# Substitutions in a nanobody against a Hyphomicrobiales transmembrane protein

The target was a transmembrane protein from Hyphomicrobiales, possibly a single domain of it.

Target sequence: MWRGSANIGLMCIGLLYLTAEVQGQAMTPMRGEITSYADEFAVRVAPHNPYRHRIEVAIRVYDEKFRPIRARVSDSRIGLAGGATRRVLVIVPFEGTRNRRVRICAESIPYPKATTRIRAQICGRFMARRVQ

Starting nanobody, numbered sequentially like the target: QVKLEESGGGSVQTGGSLRLTCAASGRFIEFVNMGWFRQAPGKEREFVSGINAVTNKKGYADSVKGRFTISRDNAKNTVDLQMNSLKPEDTAIYYCAAVVVTISDGKITSEQYWGQGTQVTVSS

Folding the sequences together gives this model.
Amino acid sequence: MWRGSANIGLMCIGLLYLTAEVQGQAMTPMRGEITSYADEFAVRVAPHNPYRHRIEVAIRVYDEKFRPIRARVSDSRIGLAGGATRRVLVIVPFEGTRNRRVRICAESIPYPKATTRIRAQICGRFMARRVQ
Amino acid sequence: QVKLEESGGGSVQTGGSLRLTCAASGRFIEFVNMGWFRQAPGKEREFVSGINAVTNKKGYADSVKGRFTISRDNAKNTVDLQMNSLKPEDTAIYYCAAVVVTISDGKITSEQYWGQGTQVTVSS
């Protein structure tokens, strides 16, 4: 397709001009395996604000189908200055299972006053094993 | 790497007590979960007890609950296993174990390390 029209040259790219790319936020680590000697496990994650302005980040924990999981989070909602990073401790019970797969997500609305508000969500995937 | 040194094994009569100690040393480590496994002759190695780092949450195998107590000295990176009301079926080589958690290239890895083992013998 020709993007030339009003500078669609590519086109559609005219249509593409209407889409805003959402700058995601970074978080580390994004995956891993944890071995626990008790009925819960802990993961320390470090969300990072890639924008030049302050954002508020929520740390949420889900199962593989994105259903919320009960967890303890040291700071579940944090303000991050531009370029800042903060370490957050997440503690998840096994609730009777020997293996548990979870997603730990950093969630924000980077431009909350914009006409079109886009929710950014970056998730790490973790598998934990209880030895007993 | 991580080095684990056990002490405190030995022989006792049924009903007796022993206290095992394990010291962990080595390079800087973010998390070190510590605990004990045992292996009796002709059997597979089994979990006995452990403590997770950070939360200090404890785990016990059903066969030792109420008789064994695990404790940790965070300053020294040591873990003790107080074994009371010992029975002949507690006879085994007891291995200290540690789970070291590292973060590299955005990924968490967990590695389990083992001591050389200490013999515990409980006679009738």

All structures and binding changes described here were predicted computationally, not observed in experiments.

## 1. Mutant A97G

The model indicated that changing A to G at position 97, in CDR3, greatly weakened the interface. The binder's A97 had only grazed target Y37, and the mutant could not be placed reliably. So marginal a contact hardly explained the loss, although glycine may have loosened the base of the loop.

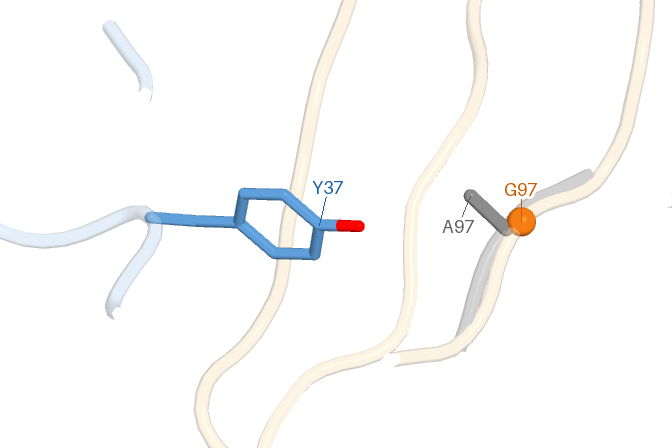
Binder A97G beside target Y37, with the old side chain gray, the new one orange and target residues blue. Throughout, dashed lines are the polar contacts of just the one model drawn; only those that persist from model to model count as bonds in the text.

## 2. Mutant G50T/K57T

With G to T at position 50 and K to T at position 57, both in CDR2, predicted binding was far worse. Binder G50 had lain at the edge of target Y37, while K57 rested against target A38 and E40 and formed a salt bridge with D39. No dependable pose emerged. Threonine could have crowded the first site, and it lacked the charge for the salt bridge at the second.

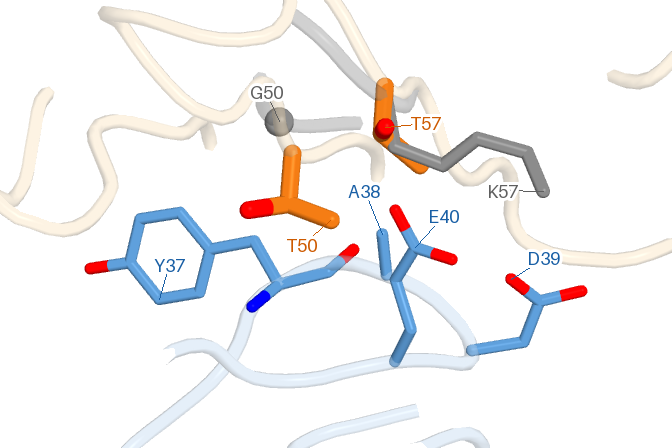
G50T and K57T overlaid on the earlier pose, with target Y37, A38, D39 and E40.

## 3. Mutant V99Y/T109Y

According to the prediction, the mutant with V to Y at position 99 and T to Y at position 109 bound far worse than the incumbent. In CDR3, V99 had fitted against target T35 and Y37, and T109 had brushed target E33. The mutant's placement was uncertain. An aromatic ring may have been too large for the space valine filled, but either substitution could have been responsible.

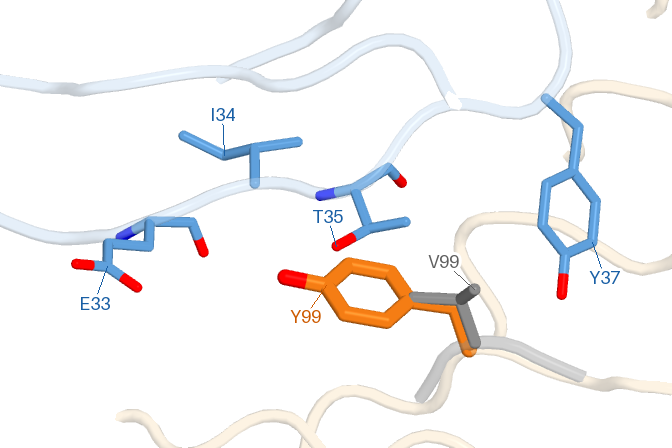
V99Y overlaid on the earlier pose, with target E33, I34, T35 and Y37.

## 4. Mutant G35W/K107R

Per the model, G to W at position 35 (CDR1) with K to R at position 107 (CDR3) probably impaired recognition severely. Binder G35 had been just within reach of target Y37, and K107 had leaned on the like-charged target R31. No trustworthy complex was obtained. Tryptophan added considerable bulk, while arginine presumably left the repulsion unrelieved.

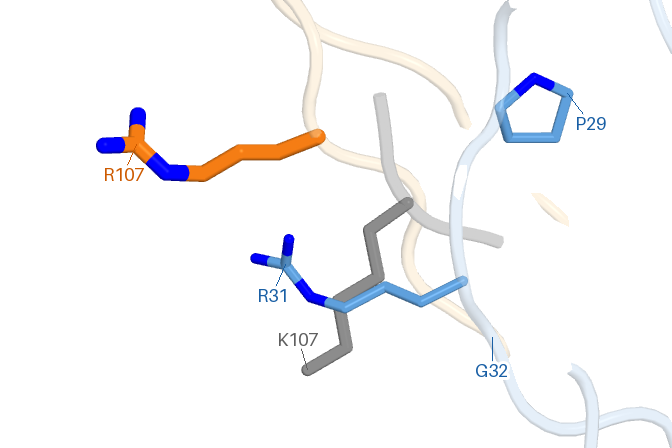
K107R overlaid on the earlier pose, with target P29, R31 and G32.

## 5. Mutant N52L/K107Q

The model indicated that N to L at position 52 (CDR2) with K to Q at position 107 strengthened the interface. Binder N52 had hydrogen-bonded to target S36 and the backbone of Y37 and E40, whereas leucine nestled against target E40 and F41. Binder Q107 stayed against target R31 without bringing a positive charge. Nonpolar contact, reduced repulsion or both may have helped, and the mutant became the incumbent.

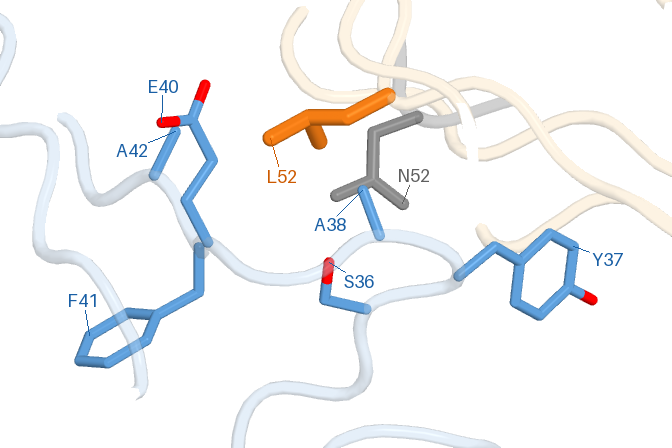
N52L with target S36, Y37, A38, E40, F41 and A42.

## 6. Mutant V32T

With V to T at position 32, in CDR1, predicted binding improved. Neither residue touched the target consistently, so the contacts offered no explanation. Threonine is similar in shape to valine but more polar, and may have acted through the loop itself. The substitution was carried forward.

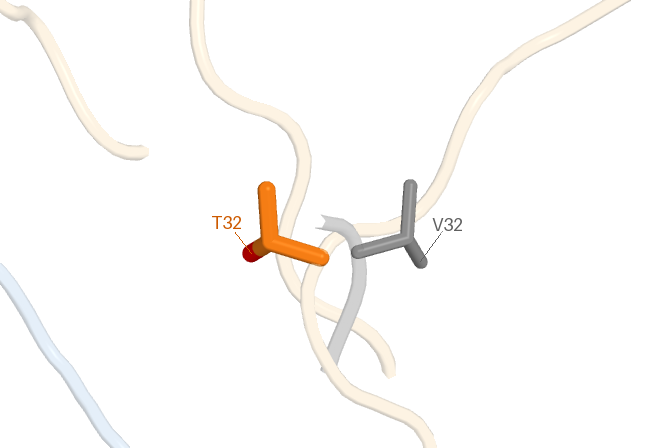
V32T, with no target residue near enough to be shown.

## 7. Mutant N33S/L52E

The mutant with N to S at position 33 (CDR1) and L to E at position 52 was predicted to bind far worse than the incumbent. Binder N33 had hydrogen-bonded to the backbone of target T35 and Y37 and lain against S36 and Y37, but serine kept only the Y37 interactions. Binder E52 lost leucine's fit against target E40 and F41, and the salt bridge from binder K57 to target D39 disappeared. A carboxylate near target E40 was plausibly unfavorable, though its effect was not isolated.

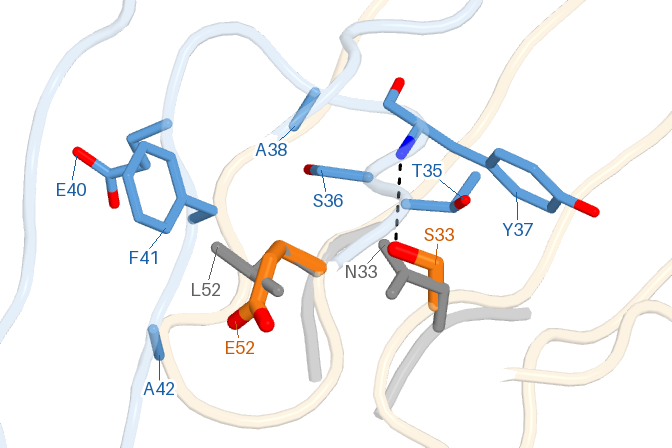
N33S and L52E with target T35, S36, Y37, A38, E40, F41 and A42.

## 8. Mutant G50I/K58R

Per the model, G to I at position 50 with K to R at position 58 probably caused a large loss of recognition. These CDR2 residues had only skimmed target Y37 and A38, respectively, and the mutant found no reliable pose. Together with mutant 2, this suggested little room for a branched side chain at binder position 50, although both mutants carried another substitution.

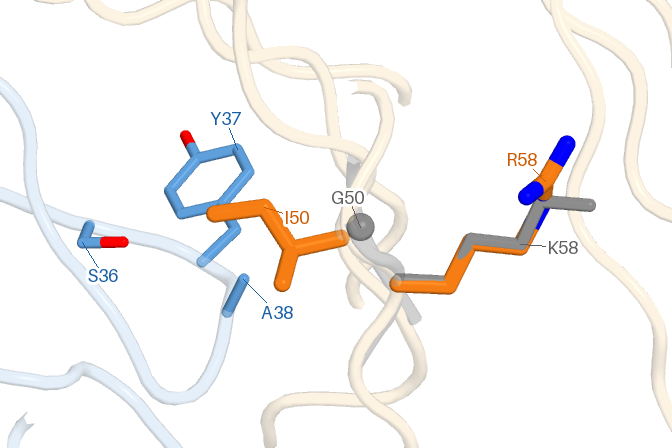
G50I and K58R overlaid on the earlier pose, with target S36, Y37 and A38.

## 9. Mutant N33K/G59Y

The model indicated that N to K at position 33 with G to Y at position 59 (CDR2) greatly weakened the interface. Its position on the target was left unresolved. Lysine may have been too long to reproduce the bonds of binder N33 to the target backbone, and tyrosine may have crowded target Y37, which binder G59 had lightly contacted.

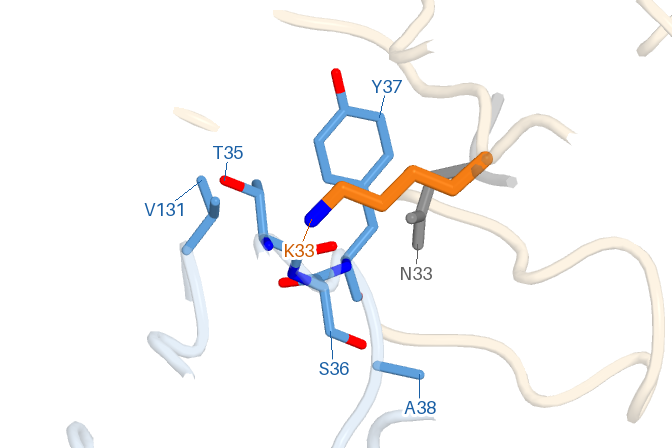
N33K overlaid on the earlier pose, with target T35, S36, Y37, A38 and V131.

## 10. Mutant L52H/I108K

With L to H at position 52 and I to K at position 108 (CDR3), predicted binding was much poorer. Binder L52 had lain against target E40 and F41. Binder I108 had contacted target P29, I34 and F126 while pairing its backbone with R31. No credible pose resulted, perhaps because polar side chains suited these largely nonpolar contacts poorly.

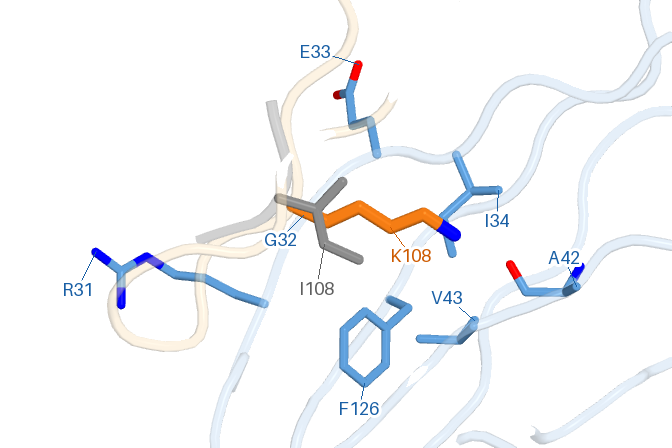
I108K overlaid on the earlier pose, with target R31, G32, E33, I34, A42, V43 and F126.

## 11. Mutant A53L/I108L

According to the prediction, the mutant with A to L at position 53 (CDR2) and I to L at position 108 bound better than the incumbent. Binder position 53 made no lasting target contact before or after. Binder L108 gave up target I34 and F126, kept P29, and extended its backbone pairing from R31 to E33. Binder S110 gained backbone pairing with target E33, contact with I34 and a hydrogen bond to the T35 backbone. Leucine may have let CDR3 align more closely with the target strand, although position 53 could also have contributed. Both substitutions were retained.

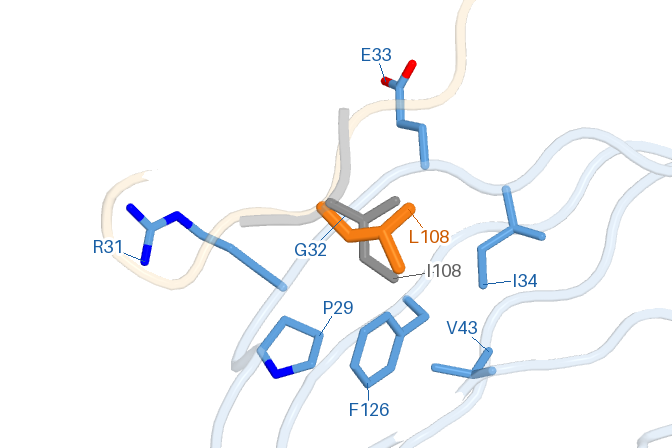
I108L with target P29, R31, G32, E33, I34, V43 and F126.

## 12. Mutant N33Y/G106Y

Per the model, N to Y at position 33 with G to Y at position 106 (CDR3) probably impaired recognition greatly. Binder Y33 still touched target S36 and Y37 but made no hydrogen bonds to the target backbone. Binder Y106 reached target T28 and kept glycine's backbone pairing with M30, but not with R31. Binder K57 also lost target D39, V99 lost T35, and D105 lost R31. The added bulk may have displaced the loops.

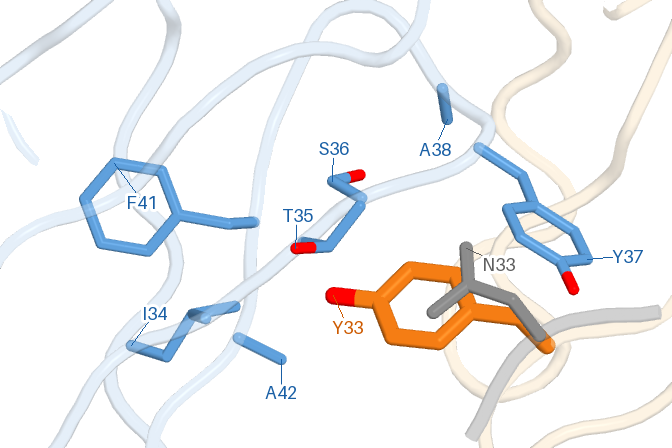
N33Y with target I34, T35, S36, Y37, A38, F41 and A42.

## 13. Mutant S110T/Q112A

The model indicated that S to T at position 110 with Q to A at position 112 left binding about the same. In CDR3, T110 only grazed target E33 and T35, where serine had formed hydrogen bonds. Binder A112 lost glutamine's hydrogen bond and contact with target Y37, and binder A97 also drew away from that ring. The contacts did not explain this tolerance, and the incumbent was kept.

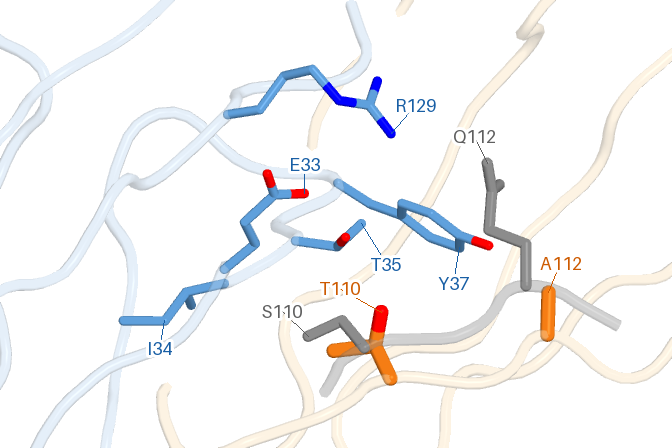
S110T and Q112A with target E33, I34, T35, Y37 and R129.

## 14. Mutant D105A

With D to A at position 105, in CDR3, predicted binding was essentially unchanged. Binder D105 had hydrogen-bonded to target R31 through its own backbone, whereas alanine made only glancing contact. Neither that bond nor the negative charge appeared essential. The substitution was not adopted.

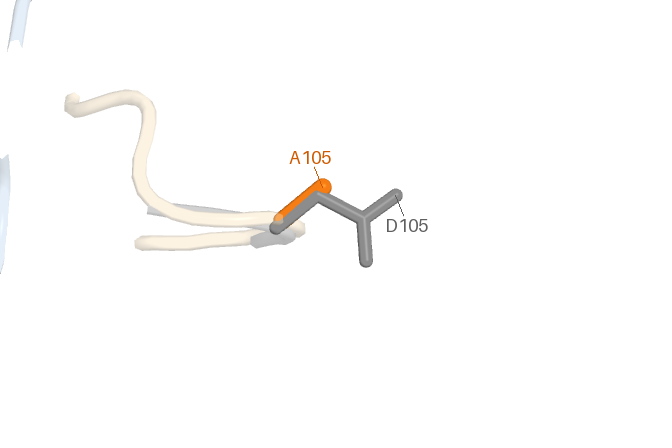
D105A, with no target residue near enough to be shown.

## 15. Mutant N33V

The mutant with N to V at position 33 was predicted to bind worse than the incumbent. Valine stayed against target S36 and Y37 but could not form asparagine's hydrogen bonds to the T35 and Y37 backbone. Binder K57 lost its salt bridge to target D39, and binder S110 lost its backbone pairing with target E33. This lone substitution suggested that the amide helped hold the wider interface in place, so asparagine was kept.

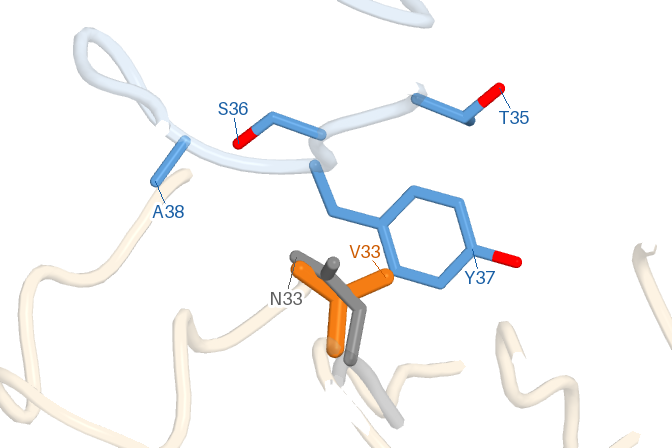
N33V with target T35, S36, Y37 and A38.

## Final design and target preferences

The best design was mutant 11, which carried V32T, N52L, A53L, K107Q and I108L. It had a confidently modelled interface and was predicted to bind far better than the starting nanobody.

Final sequence: QVKLEESGGGSVQTGGSLRLTCAASGRFIEFTNMGWFRQAPGKEREFVSGILLVTNKKGYADSVKGRFTISRDNAKNTVDLQMNSLKPEDTAIYYCAAVVVTISDGQLTSEQYWGQGTQVTVSS

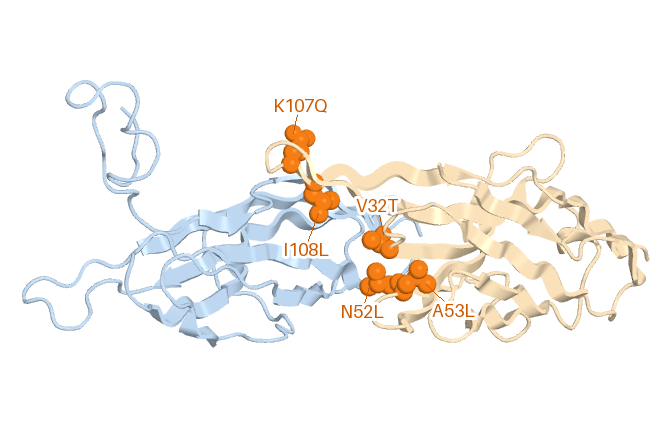
The final complex, with the target pale blue, the binder pale orange and side chains that differ from the start as orange spheres.

The predictions favored a CDR3 whose backbone, at binder positions 106 and 108, paired with target M30, R31 and E33. This went with leucine at 108 against target P29 and neutral glutamine at 107, which hydrogen-bonded to target R31 in the final model. Around target Y37, they favored asparagine at binder position 33 to bond with the backbone, and compact A97 and V99. Framework F37 and F47 also contacted that ring but were never varied.

In CDR2, the favored design placed leucine at 52 against target E40 and F41, and lysine at 57 opposite target D39. Threonine at binder position 32 helped without steady contact, while the tested changes at 105, 110 and 112 were tolerated. The predictions disfavored replacing binder N33 or putting glycine at 97. With less certainty, because the substitutions came in pairs, they also disfavored enlarging binder G35, G50, G59, V99 or G106, introducing polar or charged residues at 52 or 108, and keeping a positive charge beside target R31.